Researcher: The target is an integron-associated effector binding protein domain-containing protein from Bacillota: MQTIIIVLDPGELVNPDLDLRYCVPDRIAELTNDSIRDNGYDYIDTEEHKPGPLMGIWLETEDAGENWPAVLNILQMEKFRGNDLSKSAKIYISDHEADDIENCVLVYPQ

The starting nanobody, numbered sequentially along its chain, is: QVQLQESGGGLVQPGGSLRLSCAASGTILGKRALGWYRQAPGKERELVASISSVDVIEYAESVEGRFTISRDNVKNTLYLQMNSLKPEDTAMYYCRDERGGSWGQGTQVTVSS

The two are predicted to dock like this:
Amino acid sequence: MQTIIIVLDPGELVNPDLDLRYCVPDRIAELTNDSIRDNGYDYIDTEEHKPGPLMGIWLETEDAGENWPAVLNILQMEKFRGNDLSKSAKIYISDHEADDIENCVLVYPQ
Amino acid sequence: QVQLQESGGGLVQPGGSLRLSCAASGTILGKRALGWYRQAPGKERELVASISSVDVIEYAESVEGRFTISRDNVKNTLYLQMNSLKPEDTAMYYCRDERGGSWGQGTQVTVSS
């Protein structure tokens, strides 16, 4: 399985809501008929992103390079808890299972 | 393979306290996002508390101020201290590895007079 990671900065959201880590991957799985599935969440703490940690939403799919544009399209079409996530989200991909963004390629924003 | 084993559940009266434990094997819990979930009969499993790999802690609104999540990296164990228990806290409680998706088998908590 390959990896797509949505990285959210809570400081850039109009409504930083705990439920984003569940409702975002659930909606993506629903709209893609489980071709892109929830693979959990964690916080990412980097020295470049202050004042606090970022929220990472991990997704799994058979072809991240083919499927990541669908993730972006969903973030552009829908608001989640009142947030337009496409305004500030970053999307990373990897051709393998990856536990961190350092082993991934940033694909959005370009 | 990660295996999780909950313990510490039981029968208590309203207002009572319990401490749940989740012991792990096959992984080290110290740098993982972990959560406690519960499922009452006929309801979907819901988040109770979570602790991230960078020690960000979050609680469900219904338990905030009453429950405390913690972990002991030396013992490789996740805890949930539950105080001021109410009948609506009655459920099977599960621990979860939030990045691996692994679940424990559950421990029953029953709050009844």

Modeller: Every structure and outcome here is a computed prediction, not a laboratory measurement.

Researcher: The first step combines p.Ser50Gly, p.Glu58Asp and p.Tyr59Ile in the binder's CDR2. What do the original residues touch?

Modeller: Ser50 hydrogen-bonds to target Arg21. Glu58 salt-bridges that arginine, touches Leu18 and hydrogen-bonds to Tyr43, while Tyr59 has no lasting contact. The variant is predicted to bind worse. Of those contacts only the salt bridge survives, and binder Glu98 loses its hydrogen bond to target Tyr41. Shorter side chains may simply lack the reach.

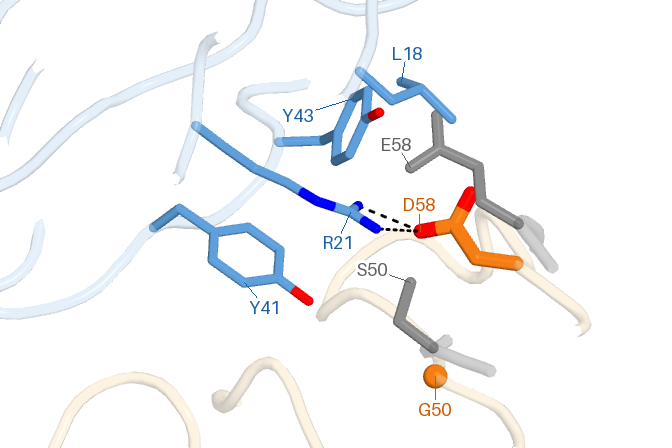
Substitutions p.Glu58Asp and p.Ser50Gly near target Leu18, Arg21 and Tyr43, with old side chains gray, new ones orange and target residues blue. The close-ups each come from a single predicted structure, whose polar contacts are dashed; the discussion ignores those that don't recur across predictions.

Researcher: What about p.Arg99Lys, in CDR3?

Modeller: Binder Arg99 lies against target Tyr41, Asp42 and Trp58 and salt-bridges target Asp99. The substitution underperforms in silico. Lysine keeps only the Trp58 contact, perhaps because in this setting it cannot replace arginine's broad, flat tip.

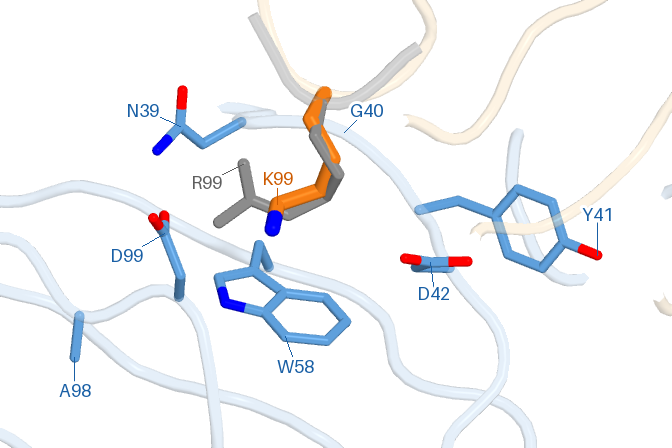
Substitution p.Arg99Lys with target Tyr41, Asp42, Trp58 and Asp99.

Researcher: And p.Ser53Thr, p.Glu98Leu and p.Arg99His together?

Modeller: Besides Arg99's contacts, these involve Ser53's hydrogen bonds to target Asp42 and Glu98's to target Tyr41. Predicted binding is far worse, and no reliable complex emerges. Losing two charged contact residues could explain it, though the substitutions cannot be separated.

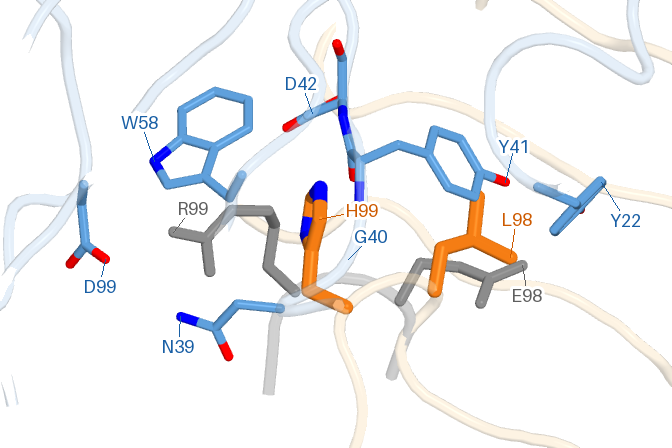
Substitutions p.Arg99His and p.Glu98Leu overlaid on the earlier pose, near target Tyr41 and Asp99.

Researcher: How do p.Ala33Val, p.Val54Glu and p.Arg99Lys fare?

Modeller: Ala33, in CDR1, touches target Asp42; Val54, in CDR2, touches target Tyr43 and Asp45; Arg99 is as before. This combination outperforms the start in silico and becomes the current lead.

Val33 makes a backbone-to-backbone hydrogen bond with target Tyr41 and nestles against Tyr41 and Tyr43. Glu54 bonds to the backbone of target Asp45, despite their like charges. Lys99 salt-bridges target Glu97 and Asp99, while binder Lys31 and Arg32 pick up target Asp99 and Asn39, respectively. Binder Ser50 and Glu58 let go of Arg21. Since p.Arg99Lys alone underperforms, the gain probably depends on one or both companions.

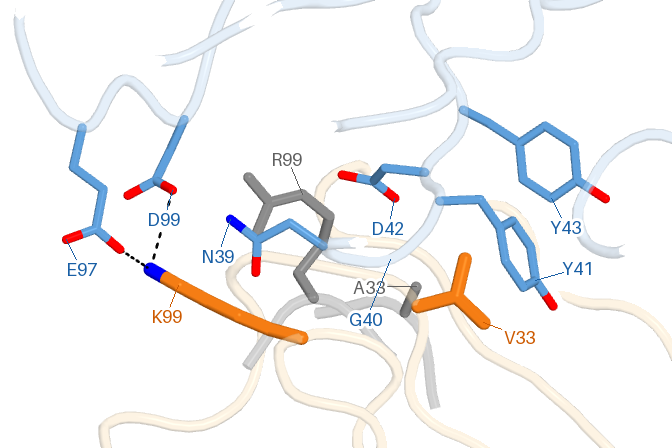
Substitutions p.Arg99Lys and p.Ala33Val with target Tyr41, Tyr43, Glu97 and Asp99.

Researcher: What does p.Ser52Gln do to that design?

Modeller: Ser52, in CDR2, rests against target Tyr43. The variant is predicted to bind far worse, with no dependable placement. There may be too little room for glutamine beside the ring.

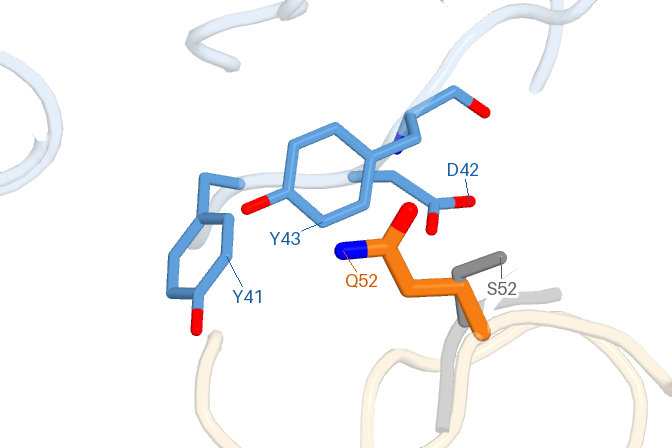
Substitution p.Ser52Gln overlaid on the earlier pose, beside target Tyr43.

Researcher: Next are p.Arg32Phe, p.Val33Asp and p.Glu98Tyr.

Modeller: Arg32 bonds to the backbone of target Asn39, lies against Tyr41 and Trp58, and salt-bridges Asp99. Val33 contacts both strand tyrosines, and Glu98 now hydrogen-bonds to target Tyr22. The trio underperforms heavily in silico, leaving the binding mode uncertain. Removing a cation and adding an acid near target Asp42 are plausible costs.

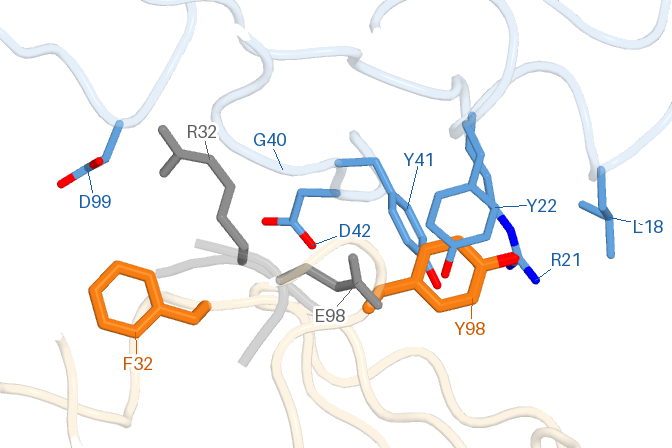
Substitutions p.Arg32Phe and p.Glu98Tyr overlaid on the earlier pose, near target Tyr22, Tyr41 and Asp99.

Researcher: What about p.Lys31Arg, p.Val56Leu and p.Glu58Asp?

Modeller: Lys31 salt-bridges target Asp99, Val56 touches target Tyr43, and Glu58 hydrogen-bonds to that tyrosine. The result is predicted to bind better, so all three carry forward. Arg31 pairs with both target Glu97 and Asp99, Leu56 reaches target Asp45 and Pro53, and Asp58 has no stable partner. Binder Arg96 gains a hydrogen bond to target Tyr22, and Lys99 trades target Asp99 for Asn39. Arginine's forked tip may suit the paired acids, though this step does not isolate it.

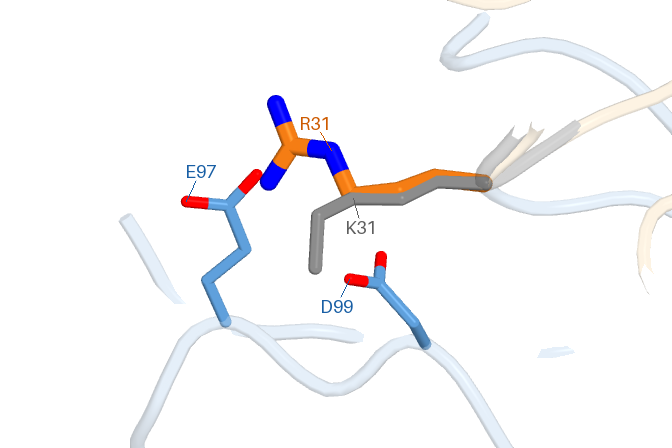
Substitution p.Lys31Arg with target Glu97 and Asp99.

Researcher: And the reversal, p.Arg31Lys, alone?

Modeller: Arg31 spans those two target acids. With lysine, predicted binding is far worse and no convincing complex forms. This supports arginine's role in the current lead, although the previous lead accommodates lysine, so context matters.

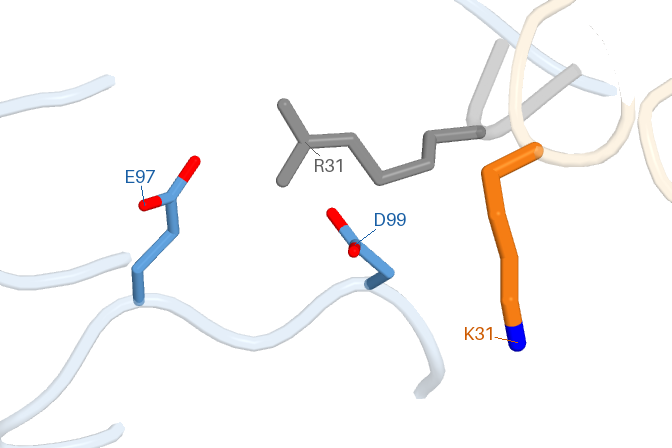
Substitution p.Arg31Lys overlaid on the earlier pose, near target Glu97 and Asp99.

Researcher: How about p.Arg31Ser, p.Val33Ala and p.Glu54Val?

Modeller: Arg31 holds the acid pair, Val33 covers target Tyr41 through Tyr43, and Glu54 only grazes target Asp45. In silico, this variant underperforms by a wide margin and has no trustworthy orientation. Losing Arg31's charge and Val33's bulk seems likelier to matter than changing Glu54.

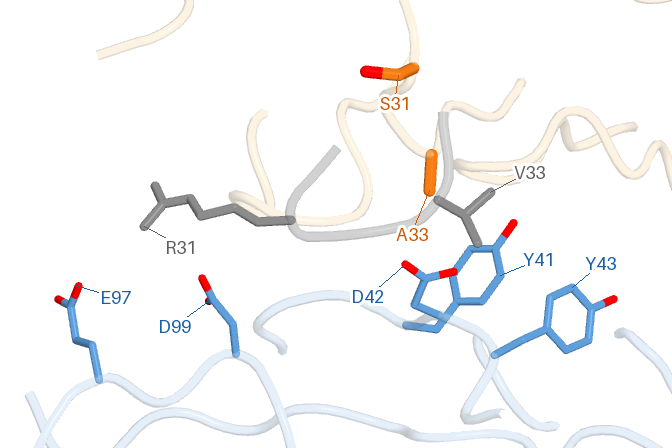
Substitutions p.Val33Ala and p.Arg31Ser with target Tyr41, Tyr43, Glu97 and Asp99.

Researcher: What follows from p.Arg32His, p.Val33Asn and p.Arg96Leu?

Modeller: Arg32 links target Asn39, Gly40, Tyr41, Trp58 and Asp99. Val33 sits on the strand, and Arg96, in CDR3, bonds to target Tyr22. The design is predicted to bind much worse and cannot be placed with confidence. Two long cations and a nonpolar contact go at once, and any of them could be responsible.

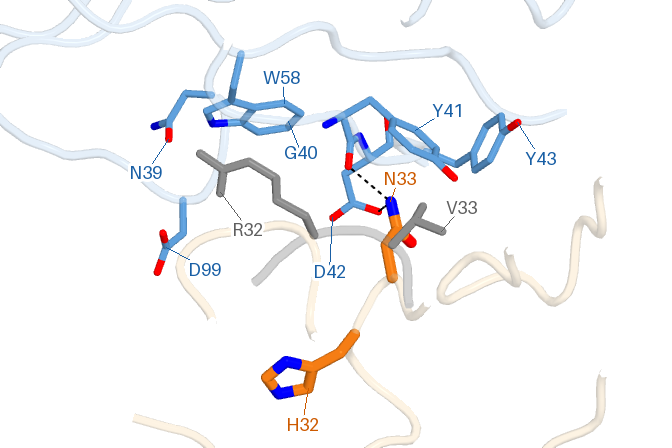
Substitutions p.Val33Asn and p.Arg32His with target Asn39, Tyr41, Tyr43 and Trp58.

Researcher: And p.Arg32Ser with p.Ser52Lys and p.Ser53Glu?

Modeller: Arg32 has that same network, Ser52 meets target Tyr43, and Ser53 bonds to target Asp42. These substitutions underperform sharply in silico, yielding no reliable arrangement. Glutamate might repel Asp42, lysine might crowd Tyr43, and serine is too short to stand in for arginine.

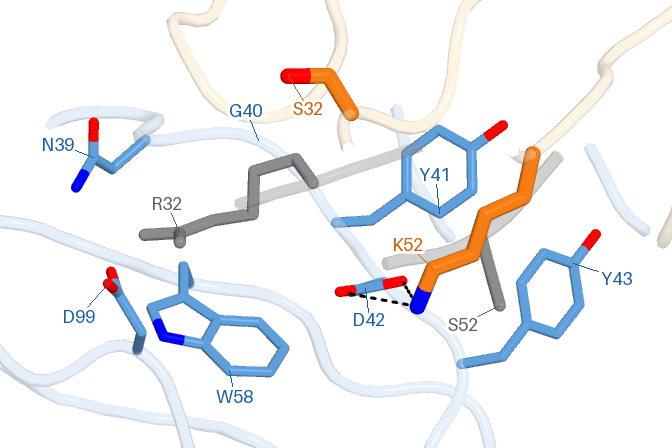
Substitutions p.Arg32Ser and p.Ser52Lys with target Tyr41, Tyr43, Trp58 and Asp99.

Researcher: What happens with p.Arg96Lys?

Modeller: Arg96 hydrogen-bonds to Tyr22 on the target's helix. Lysine is predicted to bind far worse, with the complex unresolved. Charge is preserved, so arginine's shape or hydrogen-bonding geometry probably matters.

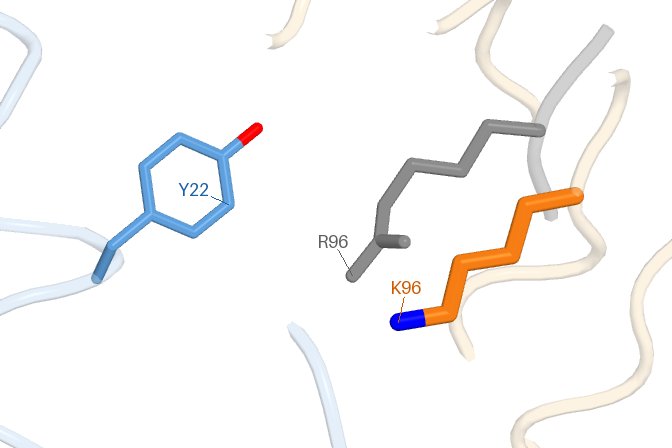
Substitution p.Arg96Lys beside target Tyr22.

Researcher: And p.Leu34Asn, in CDR1?

Modeller: Leu34 makes no persistent contact with the target. The substitution outperforms the current lead in silico and is kept. Asn34 has no target partner either, but binder Arg96 now leans on target Tyr22 and Lys99 on target Asn39. The effect may be indirect, as its own contacts do not explain it.

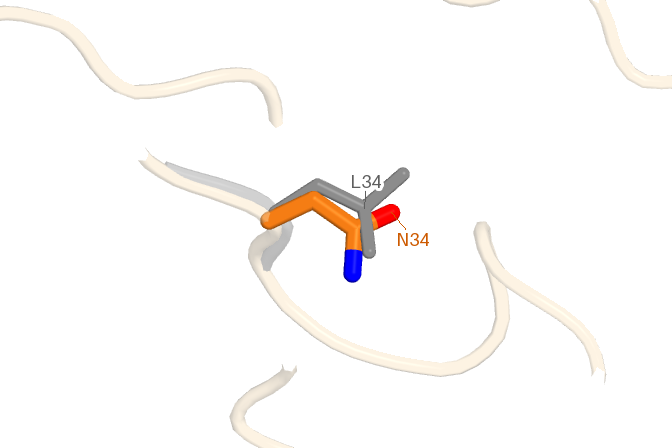
Substitution p.Leu34Asn, with no target residue near enough to draw.

Researcher: How does p.Ser52Gln fare in this background?

Modeller: Ser52 still rests on target Tyr43. Predicted binding is again far worse, with no credible complex, suggesting that the intervening changes make no room for glutamine.

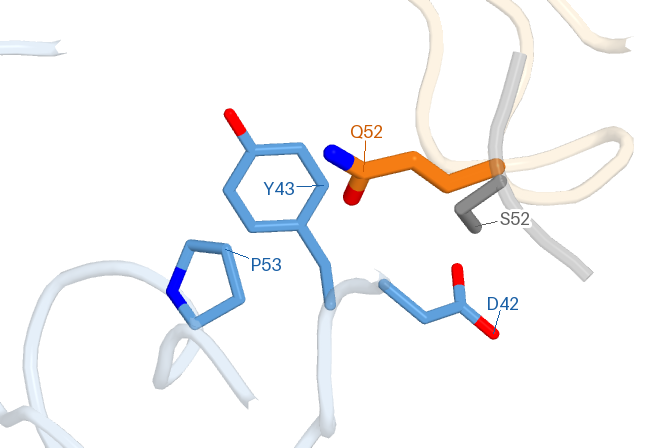
Substitution p.Ser52Gln overlaid on the earlier pose, near target Asp42, Tyr43 and Pro53.

Researcher: What about p.Ser52Asn?

Modeller: It replaces the same serine beside target Tyr43, and greatly underperforms in silico. The placement is uncertain, but even this shorter amide may be too bulky.

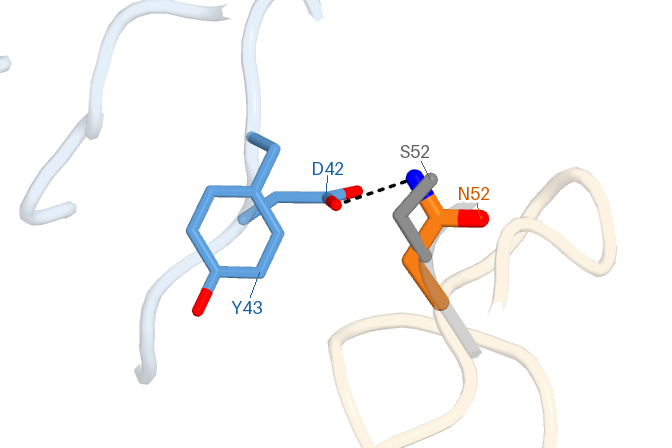
Substitution p.Ser52Asn with target Asp42 and Tyr43.

Researcher: And p.Ser52Leu, p.Ser53Gly and p.Arg96Glu?

Modeller: The original residues contact target Tyr43, Asp42 and Tyr22, respectively. The variant is predicted to bind far worse and lacks a dependable binding mode. Added bulk, a lost hydroxyl and a reversed charge could each contribute.

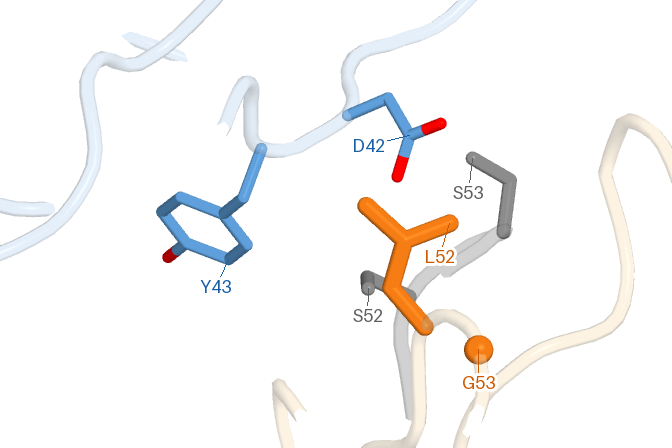
Substitutions p.Ser52Leu and p.Ser53Gly overlaid on the earlier pose, near target Asp42 and Tyr43.

Researcher: Which design is best overall?

Modeller: The one carrying p.Lys31Arg, p.Ala33Val, p.Leu34Asn, p.Val54Glu, p.Val56Leu, p.Glu58Asp and p.Arg99Lys. It is predicted to bind far better than the start, with a confidently modelled interface.

Its sequence is: QVQLQESGGGLVQPGGSLRLSCAASGTILGRRVNGWYRQAPGKERELVASISSEDLIDYAESVEGRFTISRDNVKNTLYLQMNSLKPEDTAMYYCRDEKGGSWGQGTQVTVSS

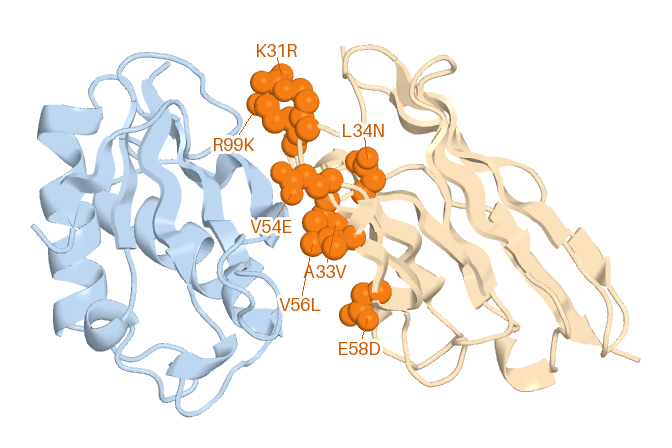
The whole final complex, with target pale blue, binder pale orange and side chains that differ from the start as orange spheres.

Researcher: So what does this target want from a binder?

Modeller: The predictions favor positive side chains facing target Glu97 and Asp99: arginines at binder positions 31 and 32, with Lys99 alongside in this background. Along the target strand from Asn39 to Tyr43, they favor Val33's backbone pairing and nonpolar packing, a small Ser52 against Tyr43, and Ser53 bonding to Asp42. Binder Leu56 covers target Tyr43 and Pro53. On the helix, binder Tyr37, Arg96 and Glu98 hydrogen-bond to target Tyr22, and Tyr37 also reaches Arg21. Asparagine is preferred to leucine at binder position 34, without touching the target.

The clearest things to avoid are larger residues at binder position 52 and lysine in place of Arg31 or Arg96. Replacing binder Arg32, Val33, Ser53 or Glu98 also looks unfavorable, although that evidence comes only from combined substitutions.